# Side-chain changes in a nanobody designed against an ABM domain

Our target is a bacterial ABM domain-containing protein: MFVHMSIHSPRDAFRDHLRDSMHRFGGALENVDGFIDGGVFEDEKTGQLIGMCRWRSRQDMEENIHVAAEAVQHDDFDRWEYNPPTSFLLEEK

Our starting nanobody, numbered sequentially along its chain, is: QVQLVESGGGLVQAGDSLRVSCAGSGFIFSLLTLGWFRQAPGKEREFVASIAILDDTEYADSVRGRFTISRDNAESMMYLQMNSLKPEDTAVYYCAAGFKKDGGLTGAEEYDYWGQGTQVTVSS

In silico complex, binder last:
Amino acid sequence: MFVHMSIHSPRDAFRDHLRDSMHRFGGALENVDGFIDGGVFEDEKTGQLIGMCRWRSRQDMEENIHVAAEAVQHDDFDRWEYNPPTSFLLEEK
Amino acid sequence: QVQLVESGGGLVQAGDSLRVSCAGSGFIFSLLTLGWFRQAPGKEREFVASIAILDDTEYADSVRGRFTISRDNAESMMYLQMNSLKPEDTAVYYCAAGFKKDGGLTGAEEYDYWGQGTQVTVSS
């Protein structure tokens, strides 16, 4: 199992825009080969938004994650968040 | 919205090193295959190097062993370290970003976003 995780720092005025974009990201993958599931979470302490997408394998993610990127390619992330998100690529031990 | 801006071009002597940079914008920068192309006067734009989202790299034979592509997703940056420069390397260097492609991303038509280019001139 392979996980793509992103940590976003939304500007207050644009939190809902960013959250909706993150849901569209995961939603675009719903029927994509190798996609298991995804979710959008809020860290209760910091208010950061965390996106997680689980994949059957590293290769499945690499070949297909572009479907999600395309779905949000026109969103104005630079306006919506303080800085580029921190991303993690996680392999199950 | 993805935007790409190159910098770091200039005039150098043959044998010198130079690093050109590409500043990206937008969240999806880390989810794109990135590439460098170059175009000399009177010639077609040619592939130089590419780096996939998991950092697998490809190089044109003419630059292999001399140039190194890298990316820093935390800073939304891509770099091309150019060592042992030759007059033949004189060109405008363009950064590019593209979505998935089966096989290597060596064709310019397979990239969706392009920078404005930065001039690199290597004097003999």
């Amino acid at each position: 199992m392979f996980v793509h995780m992103s940590i976003h720092s939304p500007r207050d005025a644009f939190r809902d825009h960013l959250r909706d974009s993150m849901h569209r990201f995961g939603g675009a993958l719903e029927n994509v080969d190798g996609f298991i599931d995804g979710g959008v979470f809020e860290d209760e302490k910091t208010g950061q938004l965390i996106g997680m997408c689980r994949w059957r394998s590293r290769q499945d993610m690499e070949e297909n994650i572009h479907v999600a990127a395309e779905a949000v390619q026109h969103d104005d992330f630079d306006r919506w968040e303080y800085n580029p998100p921190t991303s993690f690529l996680l392999e199950e031990k | 919205q993805v935007q790409l801006v190159e910098s770091g071009g200039g005039l150098v002597q043959a044998g010198d090193s130079l690093r050109v940079s590409c500043a990206g914008s937008g969240f999806i920068f880390s989810l794109l295959t990135l590439g460098w192309f170059r175009q000399a006067p009177g010639k077609e734009r040619e592939f130089v190097a590419s780096i996939a989202i998991l950092d697998d790299t490809e190089y044109a034979d003419s630059v292999r062993g001399r140039f190194t592509i890298s990316r820093d997703n935390a800073e939304s940056m891509m770099y091309l370290q150019m060592n042992s420069l030759k007059p033949e390397d004189t060109a405008v260097y363009y950064c590019a970003a593209g979505f998935k492609k089966d096989g290597g991303l060596t064709g310019a038509e397979e990239y969706d976003y392009w920078g404005q280019g930065t001039q690199v001139t290597v004097s003999s």

Every structure and outcome here is a computational prediction, untested by experiment.

## 1. F27Y

With F27Y, predicted binding is essentially unchanged from the starting design, our first incumbent. F27, in the binder's CDR1, rests against target H8, F25, F77 and P85. Tyrosine keeps that arrangement and also reaches target S6. The site seems to accept the extra hydroxyl without rewarding it, so we keep phenylalanine.

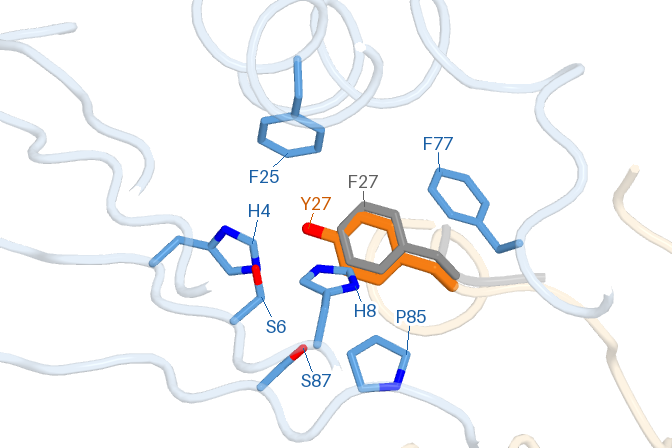
F27Y near target H8, F25, F77 and P85, with the old side chain gray, the new one orange and target residues blue. Here and below, any dashes link polar atoms that lie close in one sampled model; the text goes by what most predictions agree on, which may be fewer bonds.

## 2. L31W

The binder with L31W is predicted to fall far short of the incumbent. L31, also in CDR1, lies against target H4 on a strand and the helical residues F25, I65 and A69. With tryptophan, the binder finds no reliable placement. Perhaps the rigid double ring cannot fit where leucine does. Leucine stays.

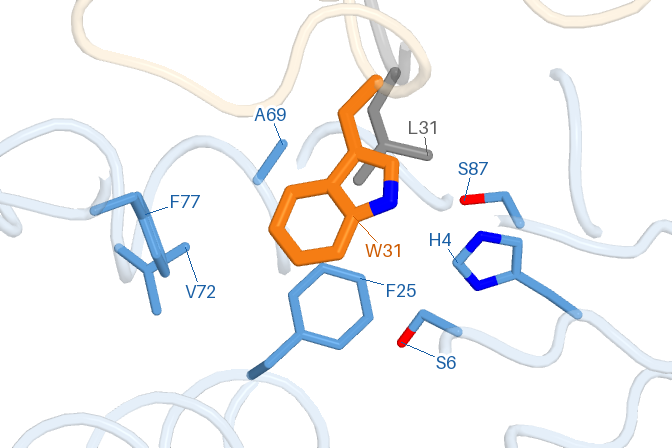
L31W beside target H4, F25, A69 and V72.

## 3. S30Q/L54M

Following S30Q/L54M, we expect tighter binding. In CDR1, serine only grazes target S87, whereas the longer glutamine hydrogen-bonds to it and to the backbone of target P85. In CDR2, methionine keeps leucine's contacts with target R58, E62 and L89, trading M61 for F2.

Elsewhere, binder F27 gains target S6, while binder L31 and I53 ease away from target I65 and E62, respectively. Either polar reach or flexible nonpolar packing could explain the gain. We carry both substitutions into the new incumbent.

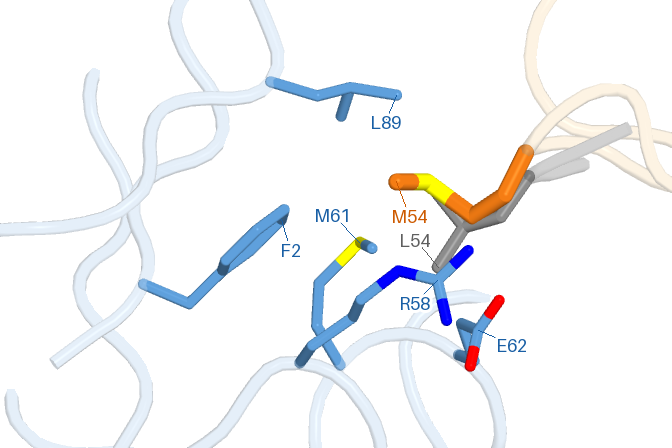
L54M among target F2, R58, M61, E62 and L89.

## 4. L31Q/M54Y

The computed verdict on L31Q/M54Y is sharply reduced binding. Binder L31 had been against target H4, F25 and A69, and M54 against target F2, R58, E62 and L89. Now there is no dependable pose. A polar amide in a largely nonpolar spot could be costly, as could a stiff ring replacing a flexible chain. We keep neither.

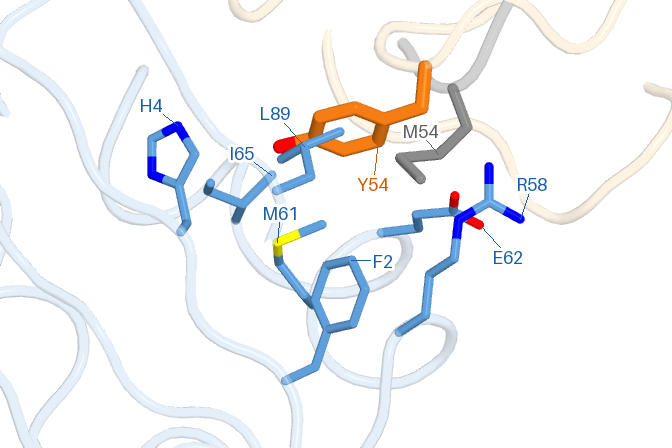
M54Y near target F2, R58, E62 and L89.

## 5. I53L/G98V

The model says I53L/G98V leaves binding about where it is. In CDR2, isoleucine skims target M61, E62, I65 and L89, and leucine skims only M61 and I65. Position 98, in CDR3, makes no lasting target contact with either residue.

Around them, binder F27 trades target S6 for H4, I28 trades target A69 for V72 and F77, and Q1 loses its backbone hydrogen bond to target D75. The reshuffling brings no net benefit, and the incumbent stands.

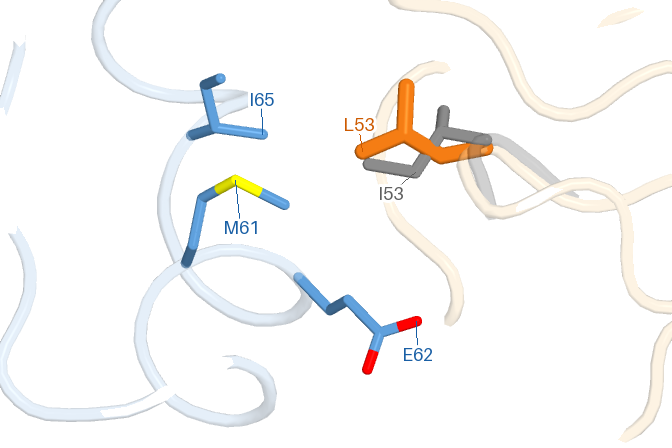
I53L beside target M61, E62 and I65.

## 6. I53L

On its own, I53L is predicted to be on par with the incumbent. Leucine brushes target M61, I65 and L89, losing only a faint touch on E62. With such light contact, the branching of this side chain probably matters little. We retain isoleucine.

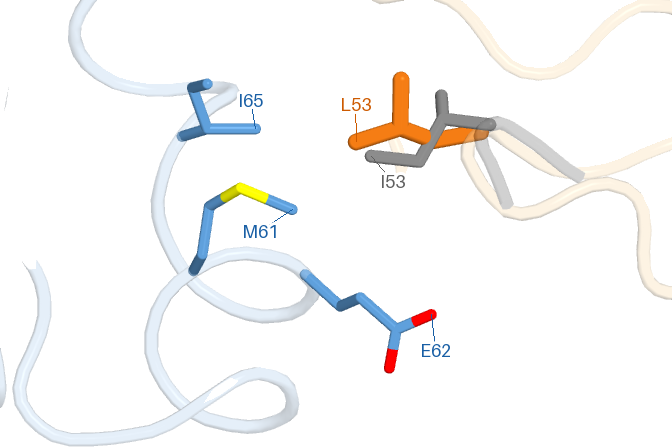
I53L with target M61, E62 and I65.

## 7. I28L/I53L

With I28L/I53L, predicted binding weakens. In CDR1, I28 sits against target A69 and Q73, and leucine adds V72, while L53 remains peripheral. However, binder F27 loses target S6, and Y113 in CDR3 loses its hydrogen bond to target Q73.

Because I53L alone is neutral, suspicion falls on I28L. Moving the branch point may disturb the fit around it, despite the added contact. We discard this mutant.

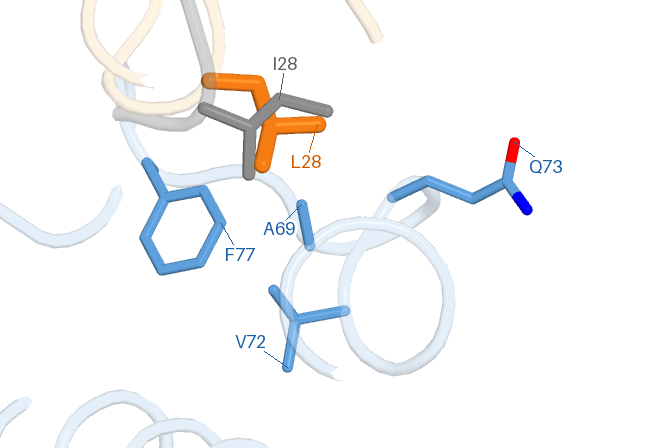
I28L against target A69, V72, Q73 and F77.

## 8. G107T

The binder with G107T is predicted to match the incumbent. Neither glycine nor threonine at this CDR3 position stays in touch with the target, so the added hydroxyl and methyl have no evident partner there. We leave glycine in place.

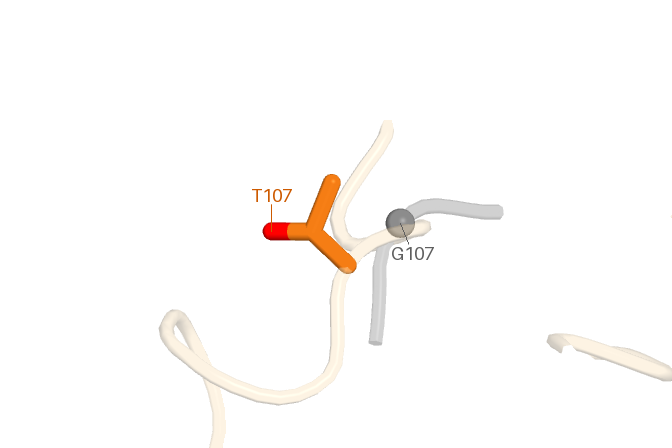
G107T, with no target residue close enough to draw.

## 9. I28L/D55G

Following I28L/D55G, we expect looser binding. Leucine again adds target V72 to A69 and Q73, and binder F27 again loses target S6. Position 55, in CDR2, stays clear of the target before and after. Binder Q1 gains a hydrogen bond to target H74, apparently without compensating. Leucine is the common thread, although glycine could also loosen CDR2. Neither is retained.

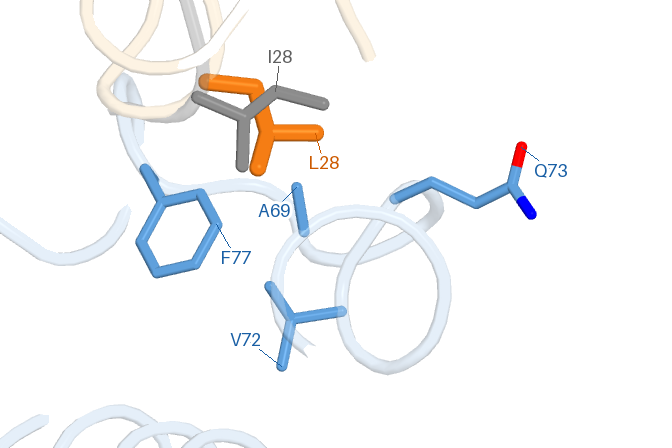
I28L near target A69, V72 and Q73.

## 10. F27L/D56S

The computed verdict on F27L/D56S is much poorer binding. Leucine replaces the ring that meets target S6, H8, F25, F77 and P85. Serine removes a CDR2 negative charge near target E62, which should relieve repulsion. Yet no convincing pose emerges. Losing the ring is a plausible cause, but we cannot separate the substitutions, and we drop both.

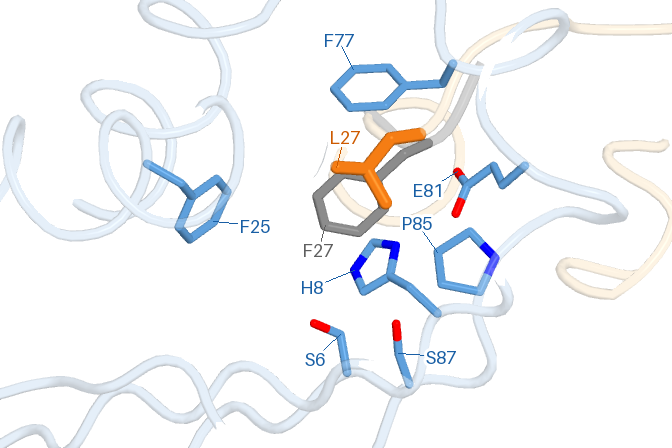
F27L among target S6, H8, F25, F77 and P85.

## 11. I28S/L31Y

The model says I28S/L31Y weakens the interface. Serine gives up isoleucine's contacts with target A69 and Q73 and merely grazes P85. Tyrosine keeps leucine's partners, target H4, F25 and A69, and adds I65, so a ring can be accommodated here, at least alongside S28.

Binder F27 shifts from target S6 and H8 toward A69, V72 and Q73, as though filling the vacated space, and Q1 loses its bond to target D75. This rearranged CDR1 appears to fit less well, so the incumbent remains.

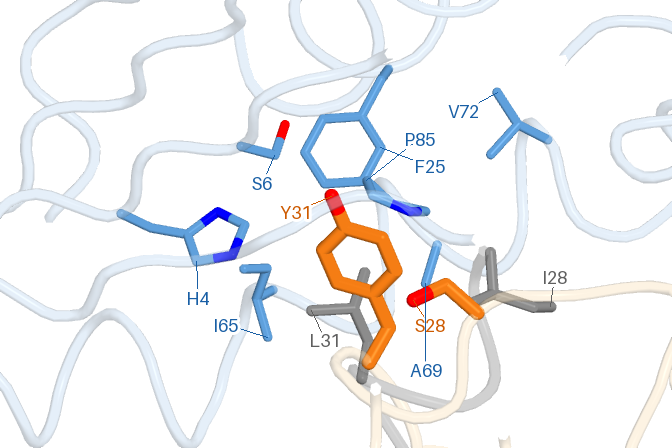
I28S/L31Y with target H4, F25, I65, A69 and P85.

## 12. F27M/F99L

F27M/F99L is predicted to bind far more loosely than the incumbent. Methionine holds target F77 and P85 but lets go of S6, H8 and F25. In CDR3, F99 lies across target H66, A69, E70 and Q73, which leucine only brushes.

Backbone hydrogen bonds from binder Q1 to target D75 and binder G26 to target D78 also disappear, while binder D56 gains a salt bridge to target R58. The broad aromatic faces seem hard to replace together, and we keep both phenylalanines.

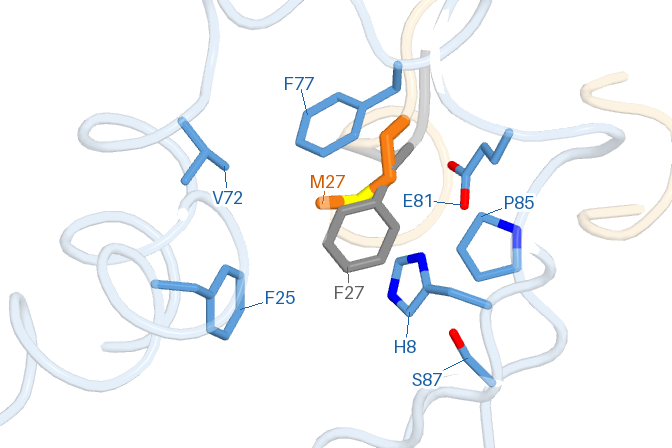
F27M near target H8, F25, F77 and P85.

## 13. F27G/D56N

With F27G/D56N, predicted binding is roughly unchanged. Glycine abandons the ring's packing, leaving faint contact with target F77, E81 and P85. Asparagine removes the like charge near target E62 and forms no persistent contact. Binder L31 regains target I65, while Q30 loses its bond to target P85.

The contacts do not explain why this is tolerated. Charge relief or backbone flexibility might compensate, but clearly the ring is not required in every context. The incumbent stays.

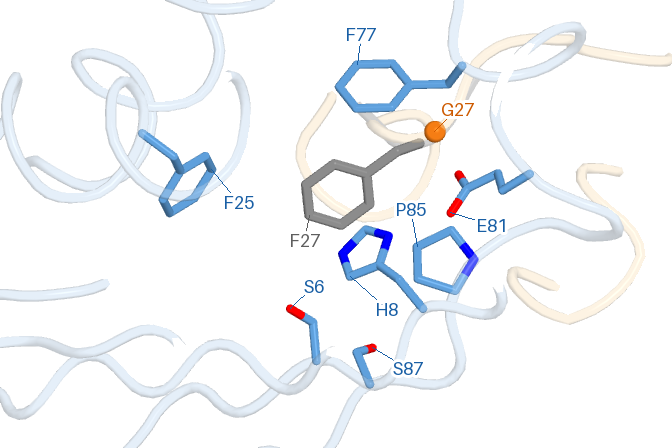
F27G with target H8, F25, F77, E81 and P85.

## 14. I28L/Q30S

The binder with I28L/Q30S is predicted to underperform the incumbent. Once more, leucine adds target V72 and binder F27 loses target S6. Restoring serine at position 30 gives up the hydrogen bonds to target P85 and S87, though binder I53 regains target E62. Since I28L has accompanied other losses, we cannot put a price on those bonds. We adopt neither substitution.

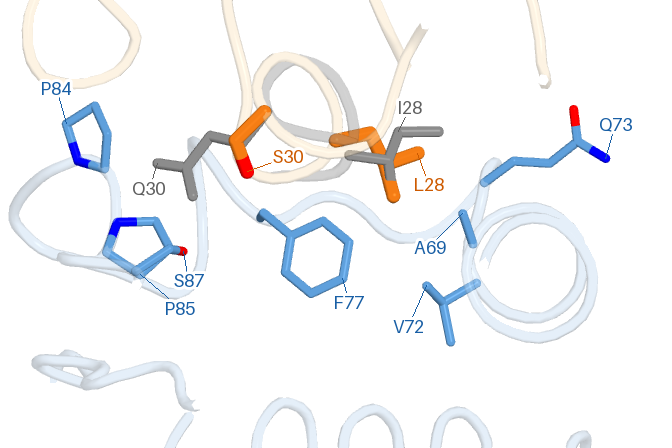
I28L/Q30S beside target A69, V72, Q73, P85 and S87.

## 15. F27V

Following F27V, we expect much weaker binding. The ring against target S6, H8, F25, F77 and P85 becomes a short, branched side chain, and the model cannot settle on a pose. Here the loss belongs to position 27 alone. Valine may neither fill the site nor let the loop adapt as glycine might, though that glycine comes with D56N. Phenylalanine stays.

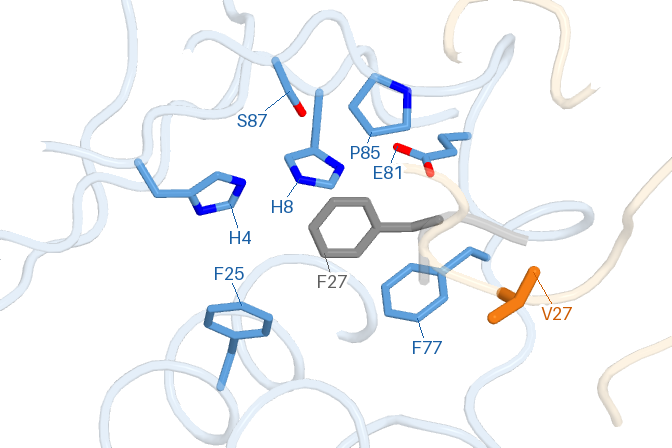
F27V, with the mutant laid onto the earlier design's pose, near target H8, F25, F77 and P85.

## 16. T33N/A52T

The computed verdict on T33N/A52T is improved binding. Position 33, in CDR1, has no sustained target contact either way. In CDR2, alanine is out of contact, and threonine just reaches target E62.

The larger changes are elsewhere: binder I28 moves from target A69 to V72 and F77, L31 regains target I65, and F27 loses target S6. The pair may act indirectly by adjusting the loops, though we cannot credit either substitution separately. This becomes our incumbent.

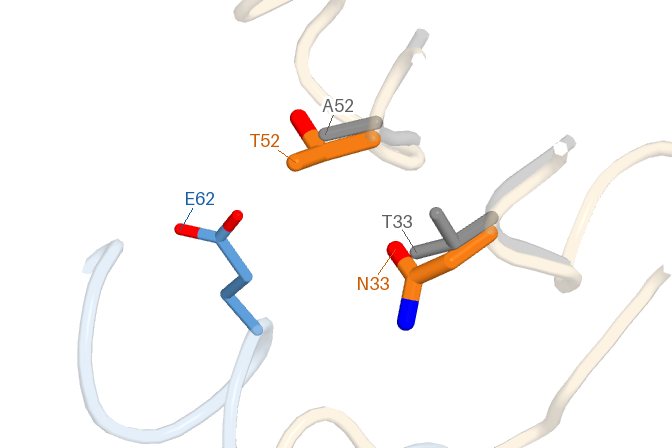
T33N/A52T with target E62.

## 17. Q30T/Y113T

The model says Q30T/Y113T leaves binding about the same. T30 only grazes target S87, without glutamine's hydrogen bonds to P85 and S87, and T113 loses tyrosine's bond to target Q73. Meanwhile, binder S25 gains a hydrogen bond to target D78, and F27 recovers target S6. These polar contacts look replaceable, perhaps because water competes for them. With no gain, we keep Q30 and Y113.

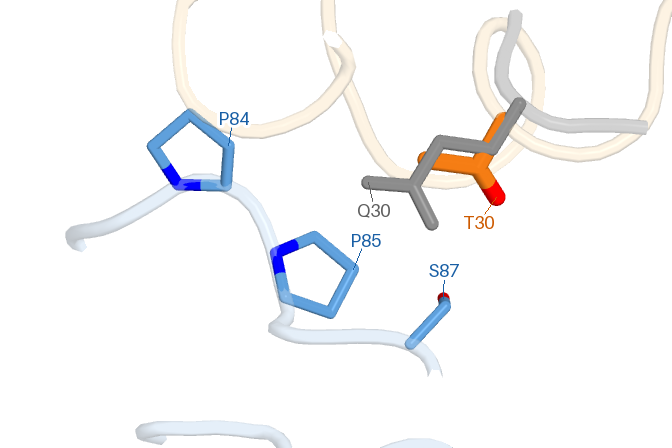
Q30T near target P84, P85 and S87.

## 18. F27L/T52S

F27L/T52S is predicted to be looser than the incumbent. Phenylalanine had been against target H4, H8, F25, F77 and P85, and leucine holds none of them. Serine preserves the light touch on target E62. Binder Q30 also loses its bonds to target P85 and S87, suggesting that this stretch of CDR1 disengages. Position 27 is the likelier cause, and we reject the pair.

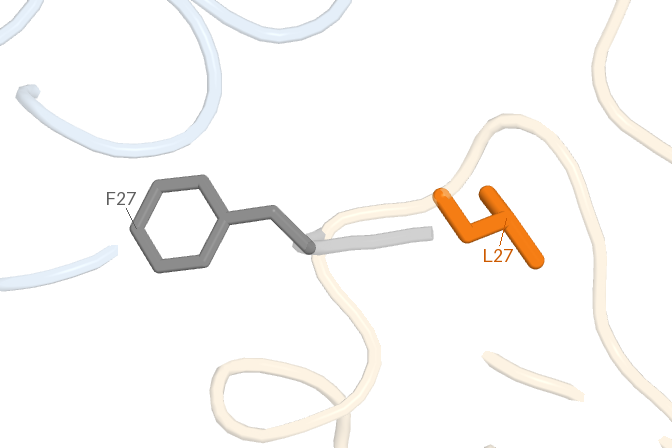
F27L, with the old binder laid onto the new pose and no target residue close enough to draw.

## 19. G98V

With G98V, predicted binding improves. Neither residue makes lasting contact with the target, and the only shift is that binder L31 loses target I65, so contacts do not explain the gain. Valine might restrain the backbone beside binder F99.

Recall that G98V brings no benefit alongside I53L, before N33 and T52 are present, so its effect may depend on its surroundings. We carry it forward.

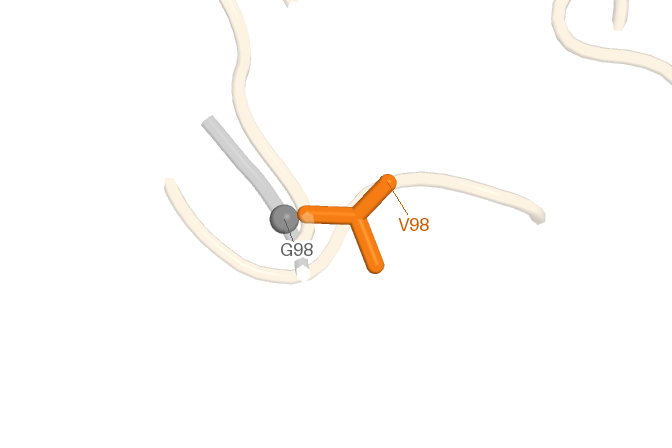
G98V, with no target residue near enough to draw.

## The resulting design

Our best design carries S30Q/T33N/A52T/L54M/G98V and is predicted to bind far better than the start, with a confidently modelled interface.

Its sequence is: QVQLVESGGGLVQAGDSLRVSCAGSGFIFQLLNLGWFRQAPGKEREFVASITIMDDTEYADSVRGRFTISRDNAESMMYLQMNSLKPEDTAVYYCAAVFKKDGGLTGAEEYDYWGQGTQVTVSS

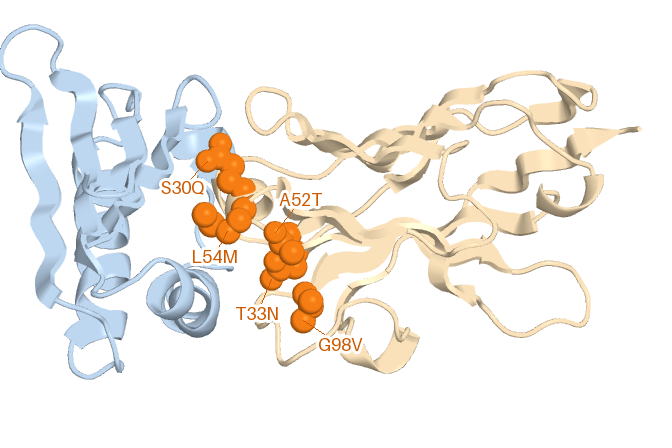
The whole final complex, with the target pale blue, the binder pale orange and side chains that differ from the start as orange spheres.

## What this target wants

The predictions favor a largely nonpolar CDR1 at the heart of the interface. At binder position 27, they favor phenylalanine or tyrosine against target H8, F25, F77 and P85. Isoleucine suits position 28, beside target V72, Q73 and F77, and leucine suits position 31, against target F25 and A69.

In the other loops, the best design has flexible M54 among target F2, R58, M61, E62 and L89, and aromatic F99 across target H66, A69, E70 and Q73, though neither is tested alone. The hydrogen bonds of binder Q30 and Y113 appear negotiable. Binder D56 ends in a salt bridge with target R58 but remains near E62, so its charge is a mixed blessing. The N33/T52 pair and V98 help with little direct contact, possibly by shaping the loops.

The clearest substitutions to avoid are F27V and L31W. Every mutant with leucine or methionine at position 27, or leucine or serine at 28, also fares worse, though always with another substitution present. Above all, the predictions favor preserving the fit of CDR1 over simply adding contacts.